The target is a P27 family phage terminase small subunit from Bacillota.

Target sequence: MNKTDKRRKAKEILEIAKRYGVQENFFFATTFERYVVQLDMLDKLEKVIKKEGTLVEKEYVKGRKNLVANPAIAEYNKTTTSANGTITTLMKIIDSIKESDADAAKELMEFIQGQKC

Starting binder sequence: SRELLIKKNYKKMSPAQKALYNKLEAYLEELASKIDDPEVPELVIDAKLFVAMMISKKDFDPNDPNSKPNKEVAKQFAQGIKIIKSYQ

Here is the predicted structure of the unmutated complex.
Amino acid sequence: MNKTDKRRKAKEILEIAKRYGVQENFFFATTFERYVVQLDMLDKLEKVIKKEGTLVEKEYVKGRKNLVANPAIAEYNKTTTSANGTITTLMKIIDSIKESDADAAKELMEFIQGQKC
Amino acid sequence: SRELLIKKNYKKMSPAQKALYNKLEAYLEELASKIDDPEVPELVIDAKLFVAMMISKKDFDPNDPNSKPNKEVAKQFAQGIKIIKSYQ
Repeated sequence: MNKTDKRRKAKEILEIAKRYGVQENFFFATTFERYVVQLDMLDKLEKVIKKEGTLVEKEYVKGRKNLVANPAIAEYNKTTTSANGTITTLMKIIDSIKESDADAAKELMEFIQGQKC
Repeated sequence: SRELLIKKNYKKMSPAQKALYNKLEAYLEELASKIDDPEVPELVIDAKLFVAMMISKKDFDPNDPNSKPNKEVAKQFAQGIKIIKSYQ
């Protein structure tokens, strides 16, 4: 996913949230901020891999260099997986909030507060 | 970090405010113990932070459930629970 695709996807998610008035909700705002940070990390990791290549030299023993996988590749893959999970969470937040029920919220709080611990 | 902010807000709470927070935290942790998904811990921390920030406010009275601040906590906490349950 390139830089333009990442910005387009983030914009689309935010526009969906605005359509339902969700953009100021606490769960959306904190999760969207995490998503933006993840996208920035992906951009930086892509630049590192492009500059250094997928194989880098590492000297475990003096005078002998080995070609090893660039550590940025593993971090890029982990961050990609996390970002995909964050997108799923953003959509679940939007769906949950547009279907919220004030009576159900009141019942939940009464149940929790009435519990004998 | 979010955990530090939770602790900061908890320290400001009255005993009645702490009692409510502790019940909500226990409910969250029990629910989360049933769900194995890496997104759930993030949502639990966010839910704890939200309720800690709201409950710790000087004007928040846990004994007035029909007040506007109590209704907002109930609404957003229930939203958090619904989001977390969607991972089951």

All structures and binding effects described here were computed rather than measured, and may be mistaken.

## Mutant 1: E42A

E42A, in the binder's third helix, was predicted to be tolerated. Glu42 had rested against the target's Arg34 and formed a salt bridge with it, whereas alanine hardly reached it. The hydrogen bond from binder Gln76 to target Asn25 also disappeared. The salt bridge seemed dispensable, perhaps because binder Glu39 paired with the same arginine. With nothing gained, the starting design remained the current lead.

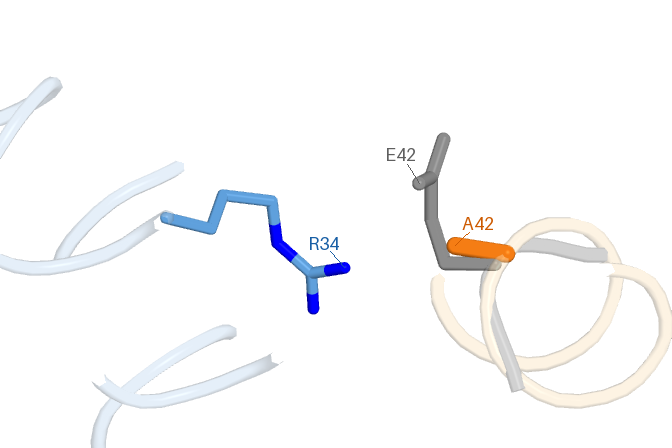
E42A beside target Arg34, with the old side chain in gray, the new one in orange and target residues in blue. Each close-up shows one of several predicted models, with close polar atoms joined by dashes; only those that persist from model to model count as bonds in the text.

## Mutant 2: F77E

With F77E, in the fourth helix, predicted affinity fell sharply. Phe77 had packed against the target's Leu108 and Ile112. The mutant could not be placed reliably on the target, so its contacts were unknown. A likely explanation is that glutamate removed a broad nonpolar surface and offered a charge that these hydrophobic residues could not stabilize.

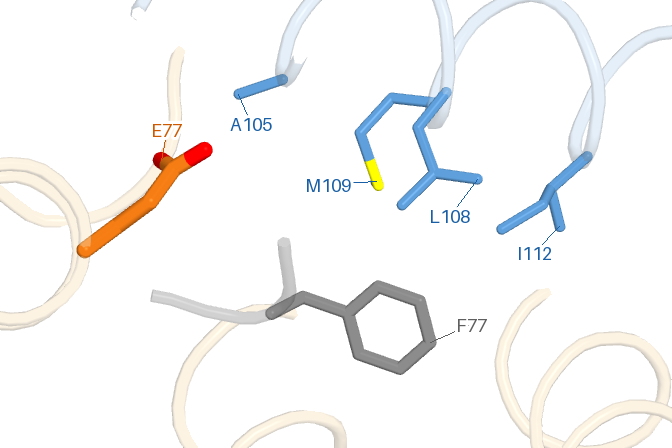
F77E laid onto the earlier design's pose, near target Ala105, Leu108, Met109 and Ile112.

## Mutant 3: D46W

The third-helix replacement D46W was computed to be unfavorable. Asp46 had touched target Phe27 and hydrogen-bonded to Thr30. Tryptophan spread across the target's Phe26, Phe27 and Thr30 but gave up that bond. Farther away, binder Leu20 and Lys23 lost their contacts with target Gln113, and binder Arg2 no longer sat near the like-charged target Arg34. The bulky ring may have shifted the binder, costing more than the added packing repaid.

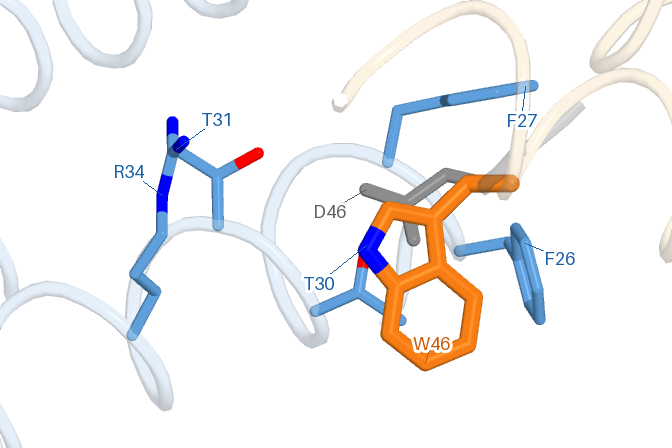
D46W with target Phe26, Phe27, Thr30, Thr31 and Arg34.

## Mutant 4: Q76G

Q76G, in the fourth helix, was predicted to be advantageous. Gln76 had hydrogen-bonded to target Asn25, while glycine only grazed target Phe27. Binder Gln79, a turn along the helix, now packed against that ring. Glycine usually destabilizes a helix, but removing the side chain here may have let its neighbors settle better against the target. This mutant became the current lead.

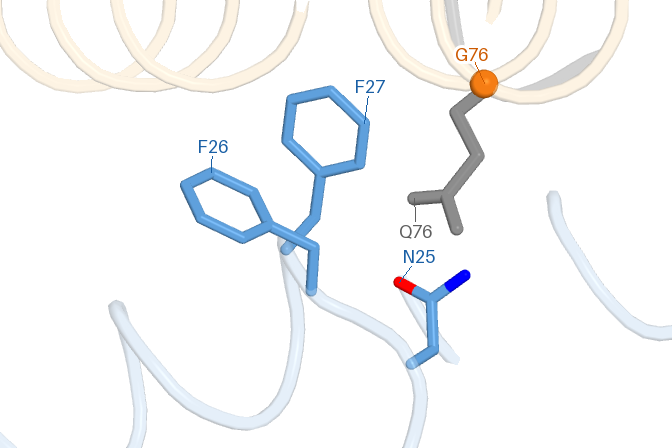
Q76G with target Asn25, Phe26 and Phe27.

## Mutant 5: V73L

Adding V73L to the current lead left predicted affinity about level. Val73, in the fourth helix, had scarcely reached target Met109, and the longer leucine packed against it. Binder Asp46 also gained a salt bridge to target Arg34. Plausible new contacts do not always add up to a better design, and the replacement was not kept.

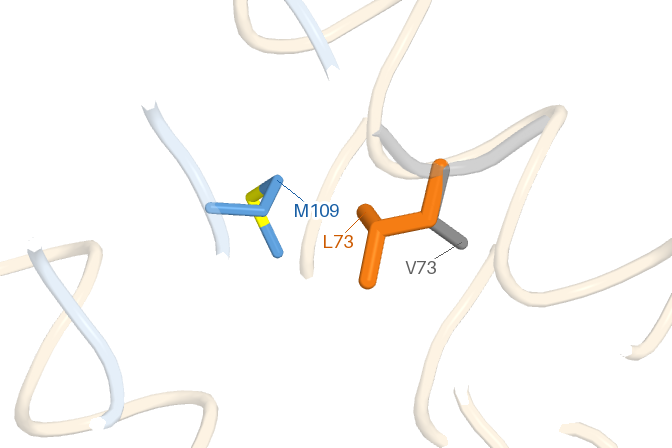
V73L beside target Met109.

## Mutant 6: L20I

In the second helix, L20I was expected neither to help nor to hurt. Leu20 had leaned on target Gln113, and isoleucine, which branches closer to the backbone, made only glancing contact. This suggested that the packing on Gln113 contributed little. The current lead kept its leucine.

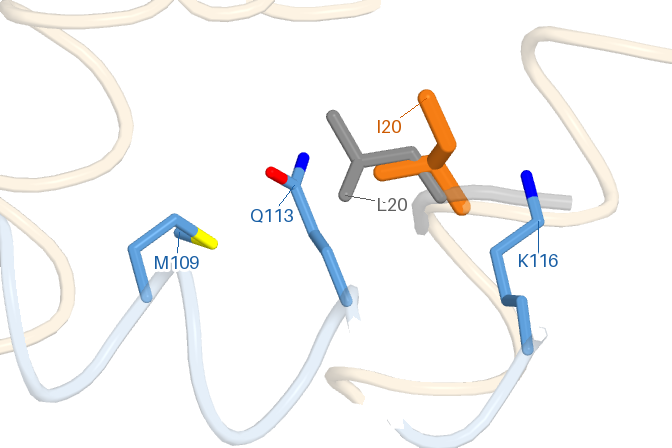
L20I with target Met109, Gln113 and Lys116.

## Mutant 7: L20F

L20F put an aromatic ring at the same position and was computed to be neutral. Phenylalanine retained leucine's contact with target Gln113 and extended to Met109. There appeared to be room for a larger side chain, but filling it brought no clear benefit, so the current lead stood.

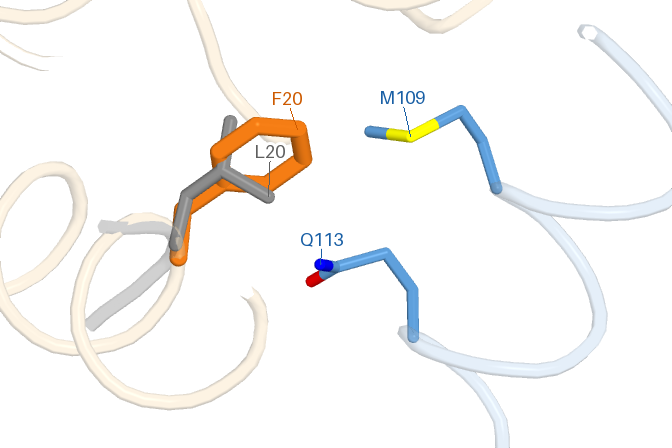
L20F with target Met109 and Gln113.

## Mutant 8: L20V

Shortening the side chain with L20V was predicted to be tolerated. Like isoleucine, valine largely withdrew from target Gln113, and it was not adopted. Taken together, the replacements of binder Leu20 suggested a position indifferent to size and shape, at least among these hydrophobic residues.

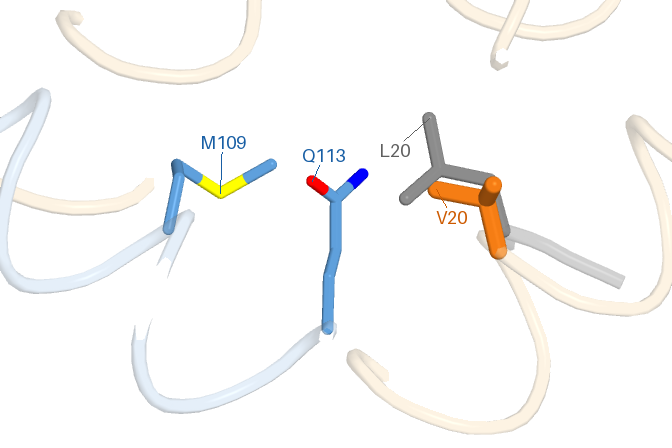
L20V with target Met109 and Gln113.

## Mutant 9: K82P

The K82P mutant was expected to be a much weaker binder. In the current lead, Lys82 lay against target Ser96 and hydrogen-bonded to the backbone of Ser96 and Glu99. With proline, no dependable arrangement of the complex emerged. Proline lacks the amide hydrogen that helical bonding needs, so it probably distorted the fourth helix, which carried much of the interface.

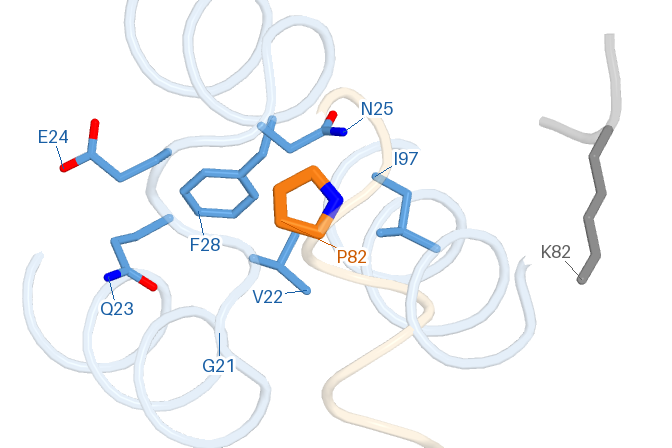
K82P laid onto the earlier design's pose, with target Gly21 through Asn25, Phe28 and Ile97.

## Mutant 10: K82R

K82R made little difference to predicted affinity. Arginine packed against the target's Ser96 and Glu99, exchanging lysine's hydrogen bonds to their backbone for a salt bridge with Glu99. Unlike proline, it is long, positive and comfortable in a helix, which may explain why it could stand in for lysine. It was not carried forward.

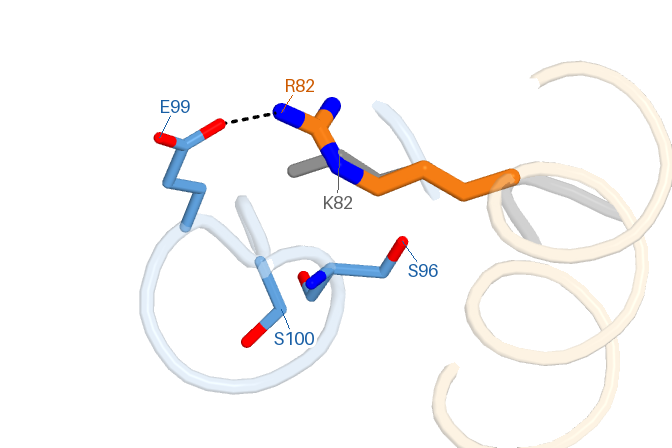
K82R with target Ser96, Glu99 and Ser100.

## Mutant 11: A47L

A47L, in the third helix, was predicted to be damaging. Leucine packed against target Phe27, as alanine had, but the surrounding contacts changed: binder Asp46 and Gln79 lost their hold on that ring, while binder Phe50 gained one. The larger side chain probably crowded a spot where alanine had left room for its neighbors.

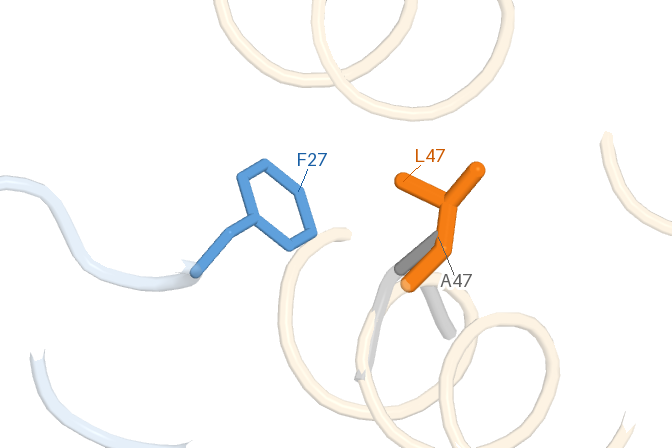
A47L beside target Phe27.

## Mutant 12: Y27F

Y27F, in the binder's second helix, was computed to have no clear effect. The ring lay against target Leu108 and Ile112 with or without its hydroxyl, suggesting that the contact was essentially hydrophobic. Binder Ser86 gained packing and a hydrogen bond with target Lys92, but the current lead was not displaced.

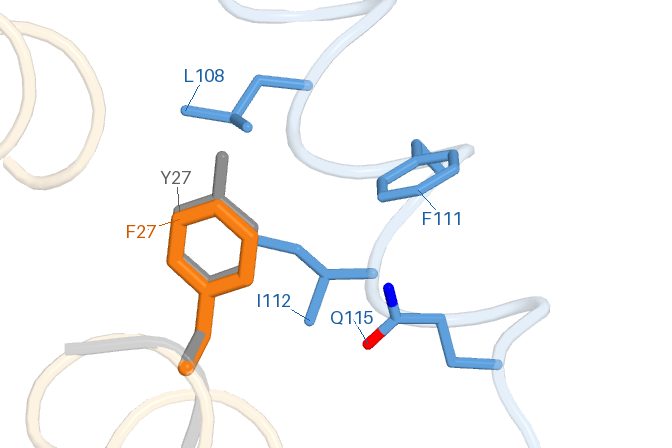
Y27F with target Leu108, Phe111, Ile112 and Gln115.

## Mutant 13: K23E

The charge reversal K23E was predicted to be tolerated. Lys23, in the second helix, had donated a hydrogen bond to the backbone of target Gln113, whereas glutamate found no lasting partner. Binder Leu20, Leu24 and Tyr27 lost contact with target Gln113, Met109 and Leu108, respectively, while binder Ser86 engaged target Lys92. This edge of the interface could apparently loosen at little net cost. Lys23 was retained.

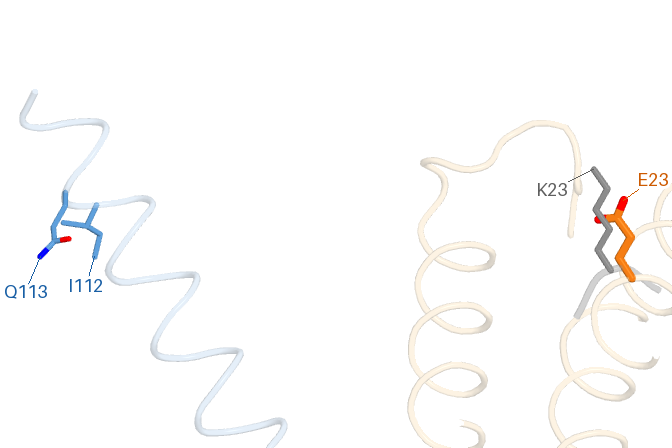
K23E with target Ile112 and Gln113.

## Mutant 14: F50K

After F50K, in the third helix, predicted affinity stayed about the same. Phe50 had packed against target Phe26, and lysine lay along both Phe26 and Phe27. Its hydrocarbon stem may have substituted for the ring while its charged tip stayed in water. The current lead kept phenylalanine.

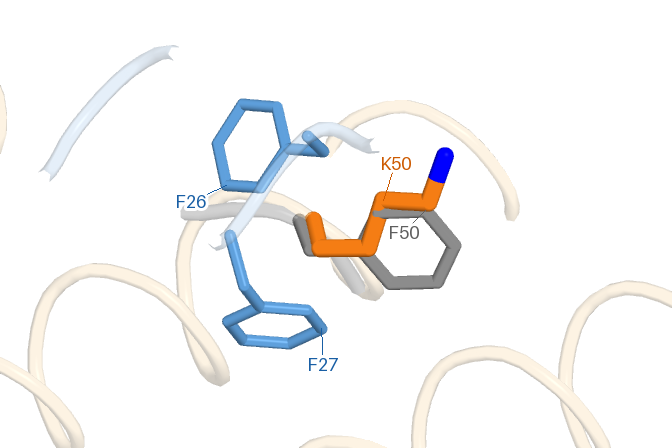
F50K with target Phe26 and Phe27.

## Mutant 15: P65A

The loop replacement P65A was computed to be neutral and was set aside. Neither proline nor alanine made persistent contact with the target, and any extra flexibility in the loop appeared to matter little to the modelled complex.

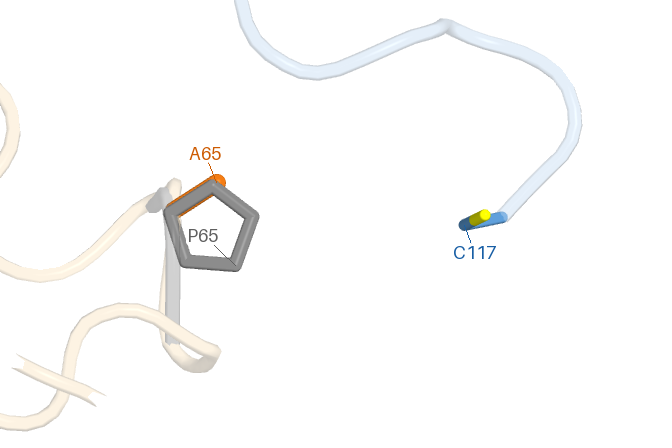
P65A with target Cys117.

## Mutant 16: M53I

The M53I mutant was expected to bind about as well as the current lead, and was not kept. Met53, in the third helix, had reached target Phe26, which the shorter, branched isoleucine only brushed. Binder Leu49 and Phe50 also covered that ring, perhaps making methionine's contribution expendable.

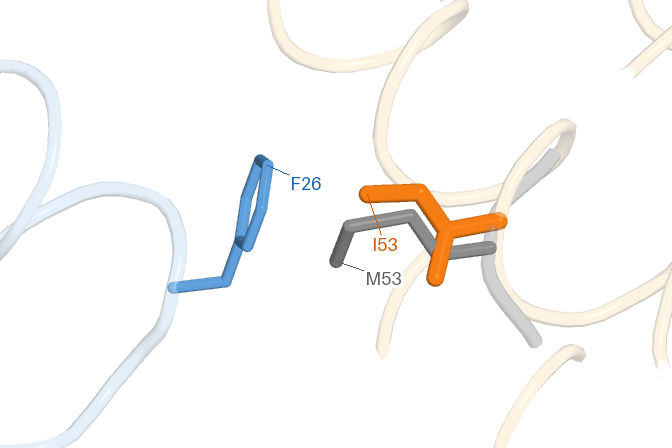
M53I beside target Phe26.

## Mutant 17: K75V

K75V, in the fourth helix, left predicted affinity essentially unchanged. Lys75 had skimmed the target's Ser100 and Ala105, whereas valine settled against Ala102. Hydrogen bonds also appeared from binder Asn66 to target Lys106 and from binder Gln79 to target Ser100. Such bonds may merely have replaced ones made with water. The current lead still carried only Q76G.

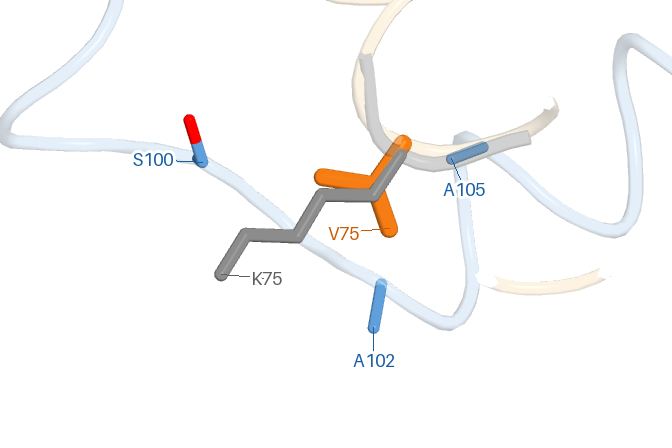
K75V with target Ser100, Ala102 and Ala105.

## Mutant 18: L43K

L43K, in the third helix, was expected to hurt badly. Leu43 had packed against target Thr89. Lysine kept that contact and hydrogen-bonded to target Thr31, but brought its positive charge close to Arg34. Binder Glu39 lost its contacts with target Gly85 and Thr89, and binder Glu42 stopped packing against Arg34. Charge repulsion probably unsettled this region, outweighing new packing by binder Phe50 and Ser86 elsewhere.

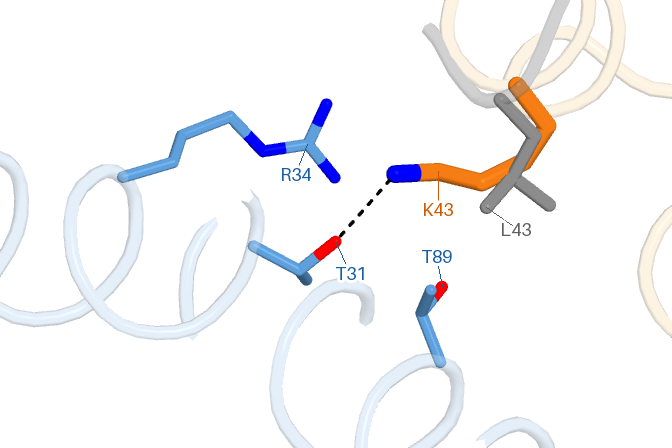
L43K with target Thr31, Arg34 and Thr89.

## Mutant 19: G80V

With G80V, in the fourth helix, predicted affinity rose. Gly80 had hardly touched target Phe27, and valine packed directly against it. Binder Ala47 and Gln79 relinquished that ring, and Gln79 also left target Ile97, while binder Glu39 gained packing and hydrogen bonds with target Thr86. Valine plausibly filled a hydrophobic gap and may also have steadied the helix relative to glycine. This mutant became the current lead.

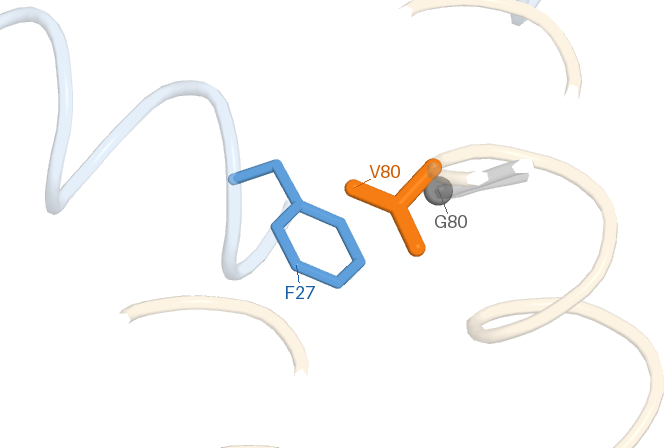
G80V beside target Phe27.

## The resulting design

The best design overall was Q76G+G80V. It was predicted to be a much stronger binder than the starting design, and its interface was modelled with confidence.

Final binder sequence: SRELLIKKNYKKMSPAQKALYNKLEAYLEELASKIDDPEVPELVIDAKLFVAMMISKKDFDPNDPNSKPNKEVAKGFAQVIKIIKSYQ

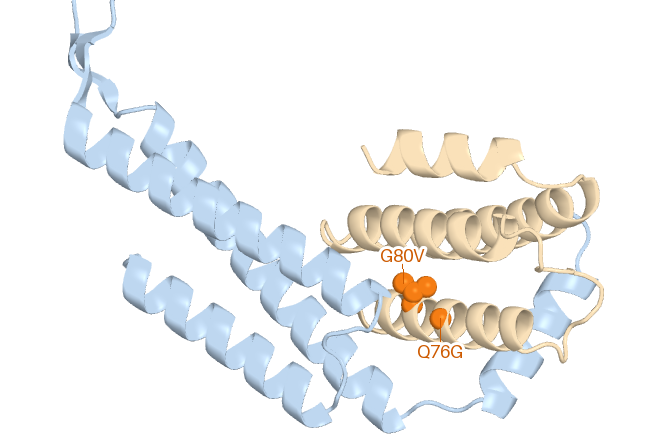
The whole final complex, with the target in pale blue, the binder in pale orange and the Q76G+G80V replacements as orange spheres.

The predictions favored a close but uncrowded hydrophobic fit around target Phe27: valine at binder position 80, glycine at 76, and the small Ala47 and hydrogen-bonding Asp46 left in place. The target's Leu108, Met109 and Ile112 formed another nonpolar patch, covered by binder Phe77 along with Leu24, Tyr27, Ala74 and Ile81.

Near target Arg34, Thr86 and Thr89, the favored arrangement combined the binder's uncharged Leu43 with its acidic Glu39. Binder position 82 accepted lysine or arginine opposite target Glu99. Binder Ile83, Ser86 and Tyr87 gathered around target Lys92, though their importance, like that of Glu39, was never tested by replacement.

The predictions argued most strongly against an acidic residue at binder position 77, a positive charge at 43 and proline at 82, and also against bulky side chains at 46 and 47. Positions 20, 23, 27, 42, 50, 53, 65, 73 and 75 tolerated the replacements tried without clear gain. Overall, they favored keeping the helices intact and refining the fit around target Phe27 over simply adding contacts.